User: A phenylalanine sits on a loop at the binding site of this target, a putative thiamine pyrophosphokinase from Entamoeba. What does the surface around it want from an 87-residue minibinder?

Target: MNGPYAIIFTGGHYDDHPDASQFYQSLIDSSSFFICADSGADHASELKRTPLFIVGDMDSVSQETIKHFKNVKQIQFRCDKDYTDTEIAISKCIDEGYKNIVLCGAIGTRFDHSLSNVLSLIRLKNEGVEAKIINYYEEIFVAKPYTEIEGKQGWTISFLPLTSSVTNVTISGCQYSLSSSNLQFGYSLTVSNVITSPKAVFTFDEGEVIVVITRPNGVA

Starting binder: SKKHRKFFRDFLKNYRKYADPKEFMKYLEELQDMMEESDDSPEEFYEEFLEEVNDFFEKNPELEEDELLMFLVNAVAVFFVLLIRAS

Backbone model:
Amino acid sequence: MNGPYAIIFTGGHYDDHPDASQFYQSLIDSSSFFICADSGADHASELKRTPLFIVGDMDSVSQETIKHFKNVKQIQFRCDKDYTDTEIAISKCIDEGYKNIVLCGAIGTRFDHSLSNVLSLIRLKNEGVEAKIINYYEEIFVAKPYTEIEGKQGWTISFLPLTSSVTNVTISGCQYSLSSSNLQFGYSLTVSNVITSPKAVFTFDEGEVIVVITRPNGVA
Amino acid sequence: SKKHRKFFRDFLKNYRKYADPKEFMKYLEELQDMMEESDDSPEEFYEEFLEEVNDFFEKNPELEEDELLMFLVNAVAVFFVLLIRAS
């Protein structure tokens, strides 16, 4: 990400790995604007990190968290339109002038909600906002026509097209390379790649592609 | 199972209904409920989905260029990939 970013803790899954707490602490430390949506506030409370705002009606938030953050400004849903608390939180970040947004806890037990969050990355890109879903085990983002990935050697990577085709694709720095080929339905669904170099490069001409990068198992 | 395959087949046949995002989210919610009640793995559901997609395009090859259908099919595929990676 180029420039300052806002970070949103949403209500999905946060990993229990011993190193995960420090990972999220470092993400907050590097951010310029930290807010929570829904039960994402419970994770912030667990980390002892105070958000600038909490979005939502607090009914999904634990009583301990409510007491912990009693002085934190709350933004509640008040219109007839069905905006999710995550969408309201994103809008708040955009209104504050952020062009880079990190979503944590956006993948969870409700996979329809998870997909909605992933698809919102496309809408945000079209609005000039670079957004990423970042958890301890995974990163999910919209590929740029030139996408460079550094420092992820050994991680699993998938390129998931959302358009009928993705044209003139080149993949380098991965176990399975590709040169000047179109991606069609079925390519990314049957191929899981591995980053094998300090730098992986993905390029294309036309299409929309979701990139999913997964941390290798800690035992591996 | 024949029930799971029919669920996917009806989705593909009636895909224009799912231009409405609310209808598509209902479909995904039903799919998740079905998977939670089944002994089949997410991978087995995904395999059945892909088989139905392949069968549908064999019968309707021109629809491989339909942007709505391809978006919906790819979105369900992303849904399965996220679910399988989380398990």

Reply: That residue, target Phe185, meets binder helices 3 and 5, while helices 2 and 5 cover the region around target Phe111. All structures and effects of replacements here are computed predictions, not measurements.

User: Binder Leu50, in helix 3, rests against target Phe185. Is Leu50→Glu predicted to be an improvement?

Reply: Yes, and it becomes the working design. Glu50 only grazes target Phe185, Gly186 and Thr190, while binder Leu82 gains contact with target Ser114 and Val118. This position may be exposed enough to suit a charge.

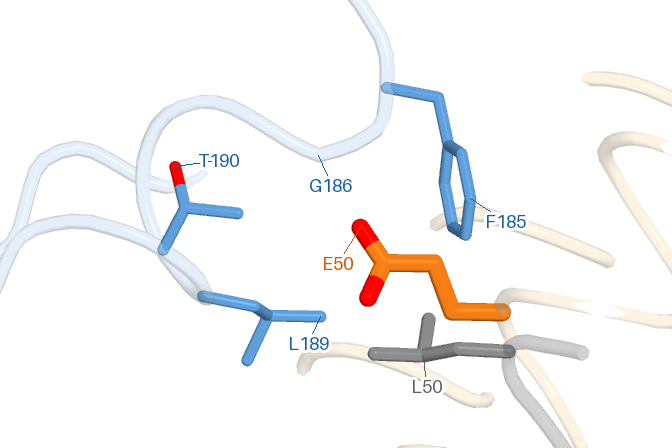
Leu50→Glu near target Phe185 and Thr190, with the old side chain gray, the new one orange and target residues blue. Each close-up shows one of several predicted models, with close polar atoms joined by dashes; the text goes by what most predictions agree on, which may be fewer bonds.

User: Binder Asn74, in helix 5, touches target Pro161 and Leu162 and hydrogen-bonds to the Thr163 backbone. How would Asn74→His change engagement?

Reply: Predicted engagement weakens sharply, and the mutant cannot be placed reliably. The ring may not fit where the small amide bonds.

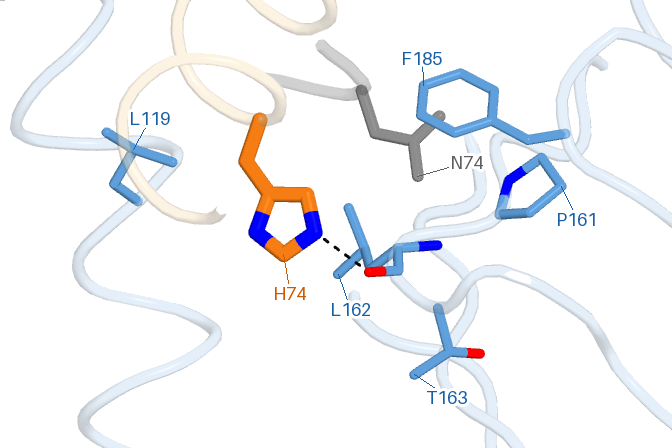
Asn74→His beside target Pro161, Leu162 and Thr163.

User: Binder Leu83, in helix 5, leans on target Phe111. How does Leu83→Ala stack up?

Reply: Far ahead on predicted binding, so it is kept. Alanine still touches Phe111, and binder Glu36 gains a salt bridge to target Arg110. Less bulk probably lets helix 2 settle closer.

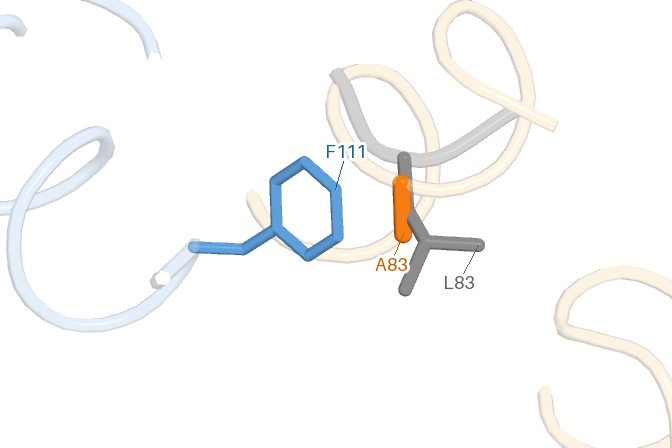
Leu83→Ala beside target Phe111.

User: Binder Glu29 grazes target Arg110 and Asp112, Gln32 bonds to the target's Thr109 and Phe111 backbone, Tyr46 touches target Leu189, and Phe79 covers target Phe111 and Asp112. Does binding drop with Glu29→Gln, Gln32→Glu, Tyr46→Ile and Phe79→Asn?

Reply: Yes, predicted binding drops steeply, with no dependable pose. Losing aromatic contacts may contribute, but the effects cannot be separated.

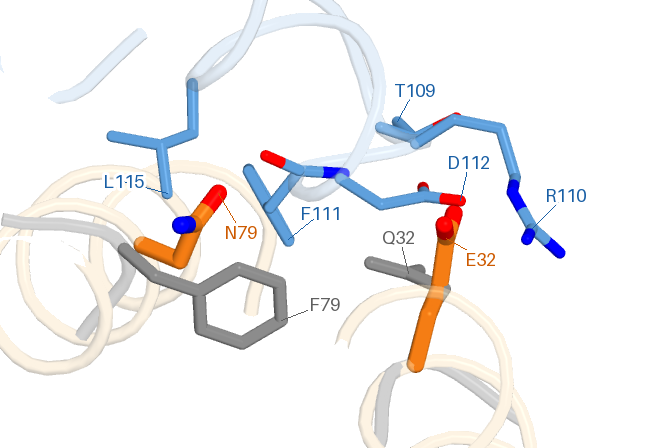
Gln32→Glu and Phe79→Asn, laid onto the earlier design's pose, near target Arg110, Phe111 and Asp112.

User: Binder Asn74 now bonds to the backbone of both target Leu162 and Thr163. Does Asn74→Val impair binding?

Reply: Yes, severely, in the prediction. Valine touches target Leu162 and Phe185, and the binder shifts, probably because this side chain cannot hydrogen-bond.

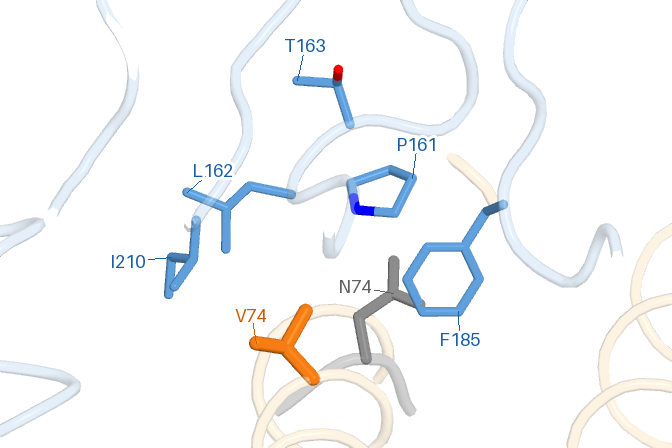
Asn74→Val among target Leu162, Thr163 and Phe185.

User: Binder Met35, in helix 2, has no consistent target contact. Is Met35→Leu expected to improve things?

Reply: No, it is roughly equal and is not kept. Leucine brushes target Phe111, and binder Glu36 loses its salt bridge, which suggests that bridge is dispensable.

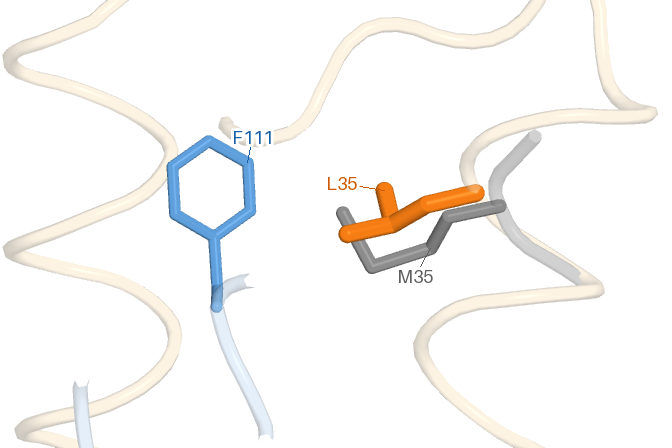
Met35→Leu near target Phe111.

User: Binder Glu43, in helix 3, also lacks a steady partner. How would Glu43→Gln change engagement?

Reply: Predicted engagement is about unchanged, and the working design stands. Glutamine finds no partner either, which likely explains this.

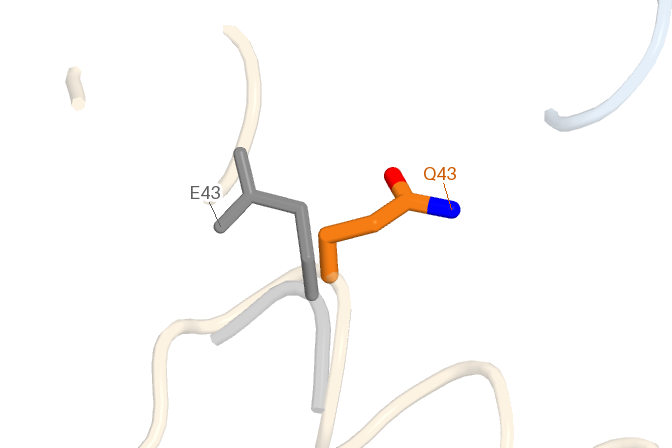
Glu43→Gln, with no target residue close enough to draw.

User: Binder Glu67, in helix 5, hydrogen-bonds to the side chain and backbone of target Ser164. How does Glu67→Gly compare?

Reply: Far behind on modelled binding. Glycine loses those bonds, the binder shifts, and salt bridges to target Arg110 disappear. Its flexibility may also loosen the helix.

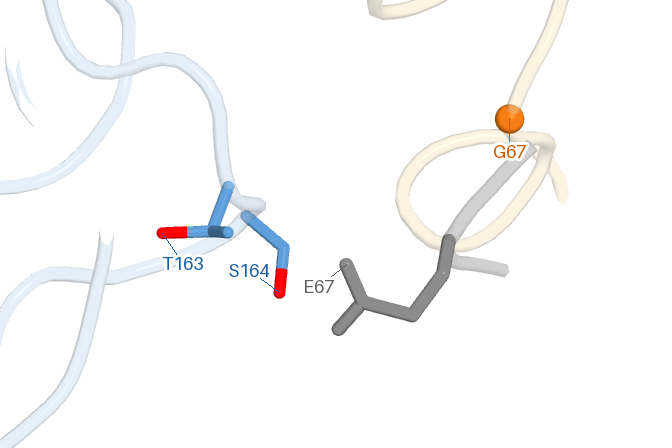
Glu67→Gly beside target Thr163 and Ser164.

User: Binder Glu29 skims target Arg110 and Asp112, Glu64 skims target Ser164, and Glu43 and Phe57 make no steady contact. Does binding drop with Glu29→Ala, Glu43→Gln, Phe57→Leu and Glu64→Arg?

Reply: No, predicted binding climbs, and all four join the working design. Their own contacts hardly change, but binder Glu50 gains contact with target Phe185, and binder Phe71 with target Leu162. Removing negative charge near target Asp112 may help, though no single replacement can take the credit.

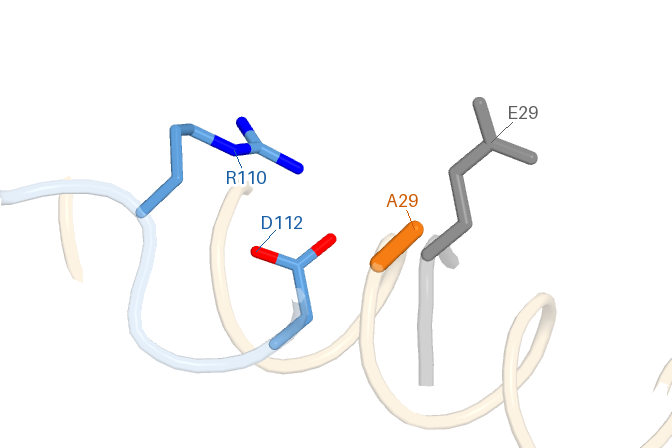
Glu29→Ala near target Arg110 and Asp112.

User: Binder Asn74 retains its bond to the target's Thr163 backbone. Does Asn74→Leu impair binding?

Reply: Yes, predicted binding suffers greatly. Leucine meets target Leu160 and Leu162 in a shifted pose. It is close to asparagine in size, so the missing amide is the likely cause.

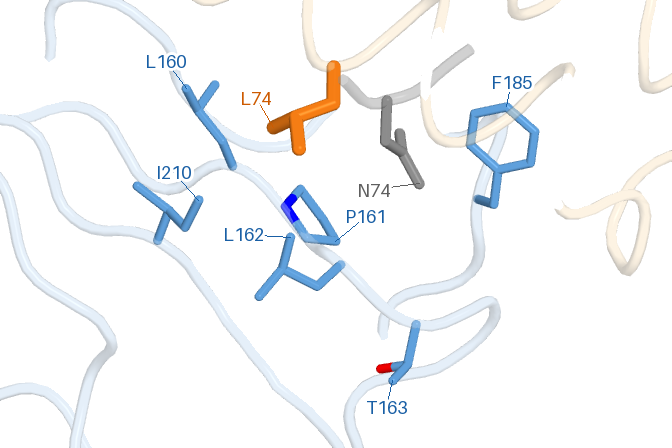
Asn74→Leu among target Leu160, Leu162 and Thr163.

User: Binder Phe79, in helix 5, lies against target Phe111 and Asp112. Is Phe79→Tyr a predicted improvement?

Reply: No, the two are about equal, so phenylalanine stays. Tyrosine keeps both contacts, suggesting that the ring matters and the hydroxyl is tolerated.

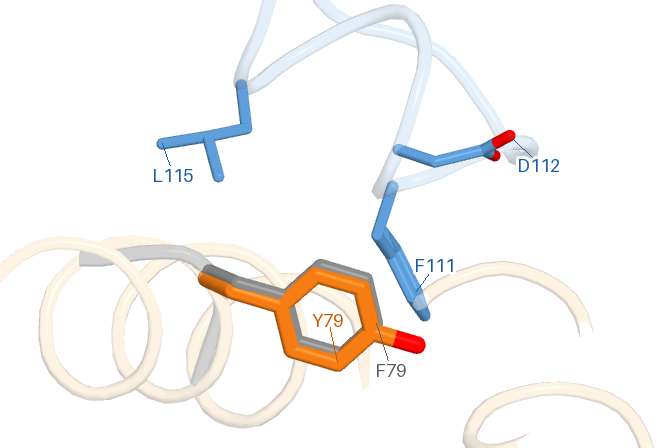
Phe79→Tyr beside target Phe111, Asp112 and Leu115.

User: Binder Gln32, in helix 2, touches target Arg110 and bonds to the Thr109 and Phe111 backbone. How would Gln32→Glu alone change engagement?

Reply: It weakens predicted engagement. Glutamate forms a salt bridge with target Arg110 and bonds to the Phe111 and Asp112 backbone, but loses Thr109. That loss and repulsion from Asp112 plausibly outweigh the bridge.

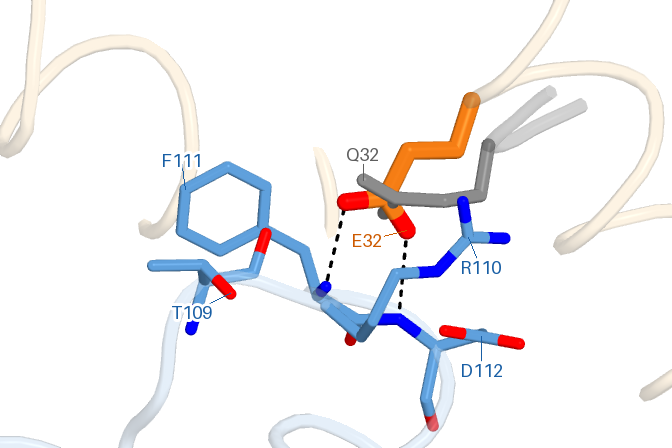
Gln32→Glu among target Thr109, Arg110, Phe111 and Asp112.

User: Binder Arg85, in helix 5, bonds to target Ser158, Thr214 and the Val191 backbone. Binder Ala29 and Glu36 graze target Arg110, while Lys59 has no steady partner. How does a mutant with Ala29→Glu, Glu36→Asp, Lys59→Glu and Arg85→Lys stack up?

Reply: Behind the working design on predicted binding. Lys85 touches target Val212 without those bonds, Glu29 still only grazes, and Asp36 and Glu59 lack steady contacts. Arginine's lost network is a plausible cause, but it is not isolated.

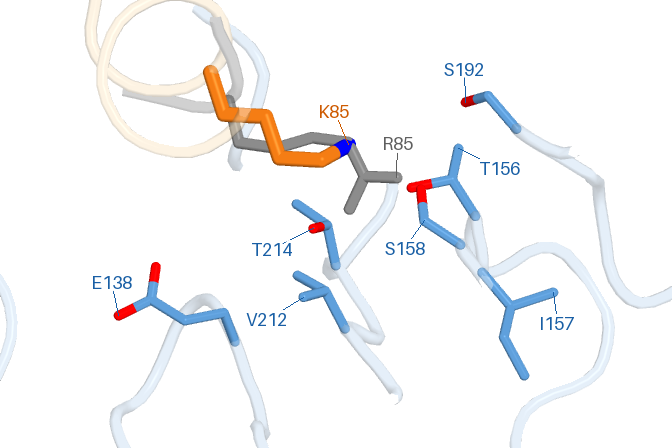
Arg85→Lys near target Ser158, Val212 and Thr214.

User: Binder Met70, in helix 5, rests on target Ser164. Does binding drop with Met70→Arg?

Reply: Yes, computed binding falls sharply. Arginine bonds to the target's Leu162 backbone, but the pose shifts and binder Phe49, Glu50 and Val53 leave target Phe185. The long, charged side chain may displace helix 3.

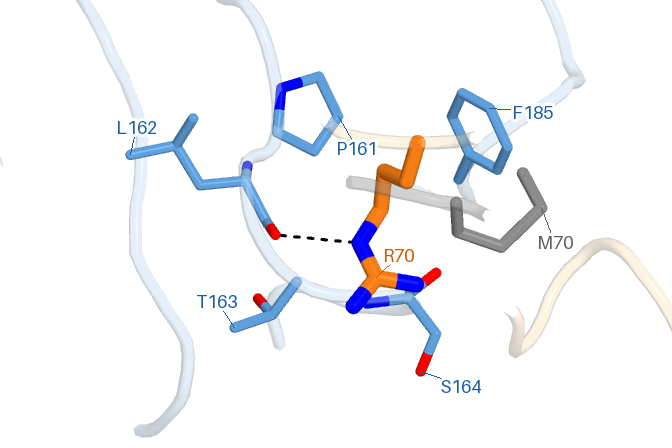
Met70→Arg near target Leu162, Ser164 and Phe185.

User: Binder Phe71, next along the helix, spans target Leu119 and Leu162. Does Phe71→Leu impair binding?

Reply: Yes, the predicted loss is large. Leucine scarcely reaches Leu162 and misses Leu119, so it is probably too small for this hydrophobic patch.

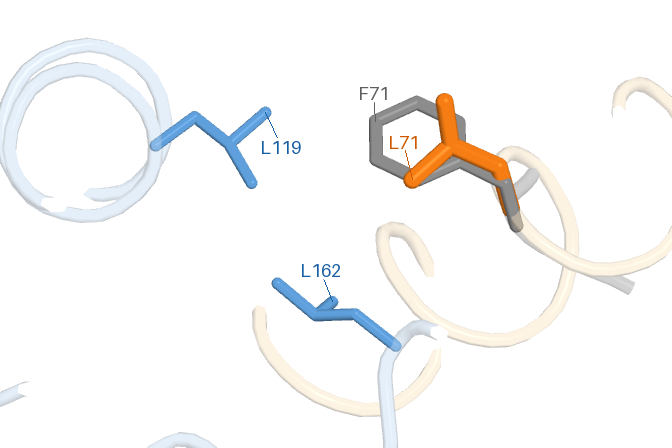
Phe71→Leu beside target Leu119 and Leu162.

User: Binder Glu67 and Met70 contact target Ser164, Ala75 brushes target Leu115 and Leu162, and Ala83 meets target Phe111. Are Glu67→Gly, Met70→Gln, Ala75→Gly and Ala83→Leu together an improvement?

Reply: No, they are predicted to be a long step backward, with no trustworthy placement. This fits the earlier preferences for Glu67 and Ala83, though each replacement's share is unknown.

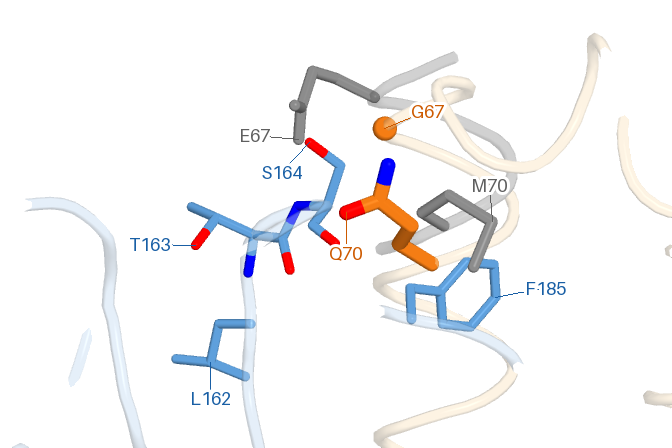
Met70→Gln and Glu67→Gly near target Thr163, Ser164 and Phe185.

User: Binder Gln32 bonds to the target backbone, Val53 touches target Phe185, Val78 meets target Leu115 and Leu160, and Ala83 meets target Phe111. How would Gln32→Trp, Val53→Met, Val78→Phe and Ala83→Met change engagement?

Reply: Predicted engagement weakens greatly, and no reliable pose emerges. All four add bulk, so crowding is plausible, but there are no contacts to confirm it.

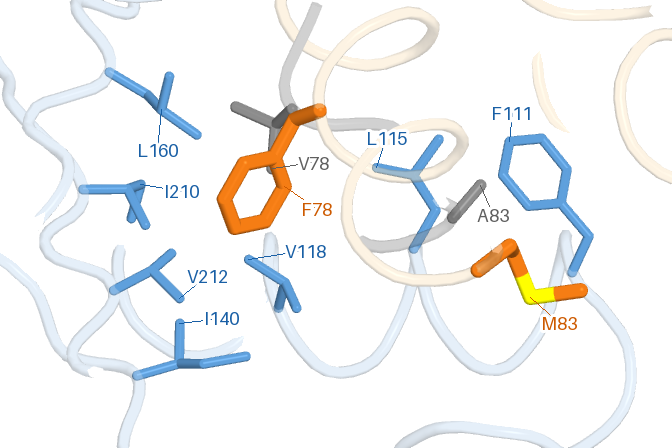
Val78→Phe and Ala83→Met near target Phe111, Leu115 and Leu160.

User: Which design comes out best?

Reply: The one carrying Glu29→Ala, Glu43→Gln, Leu50→Glu, Phe57→Leu, Glu64→Arg and Leu83→Ala, which is predicted to bind far better than the start.

Final binder: SKKHRKFFRDFLKNYRKYADPKEFMKYLAELQDMMEESDDSPQEFYEEFEEEVNDFLEKNPELREDELLMFLVNAVAVFFVLAIRAS

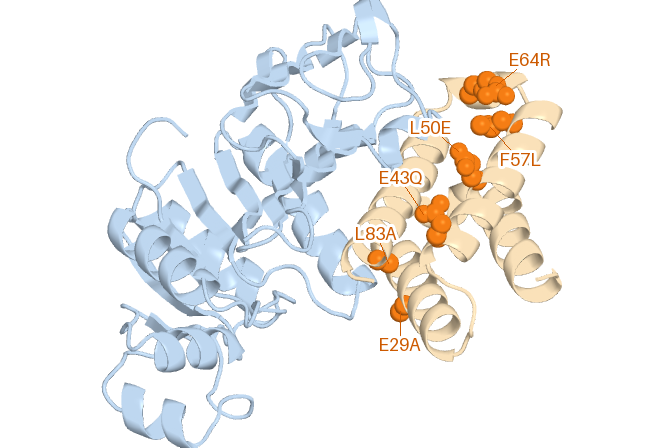
The final complex, with the target pale blue, the binder pale orange and side chains that differ from the start as orange spheres.

User: What does this target want from a binder?

Reply: The predictions favor a helix 5 that combines polar anchors with fitted hydrophobic groups. Binder Asn74 bonds to the target's Thr163 backbone, Glu67 to target Ser164, and Arg85, on less direct evidence of its value, to target Ser158 and Thr214. Between them, the favored binder has Met70, a full ring at Phe71, Val78 against target Leu115 and Leu160, phenylalanine or tyrosine at 79, and a small Ala83 beside target Phe111. On the flanks, neutral Gln32 bonds to the target backbone, and helix 3 covers target Phe185.

The predictions argue against histidine or hydrophobic replacements at binder position 74, glycine at 67, arginine at 70, leucine at 71 or 83, and a negative charge at 32, next to target Asp112.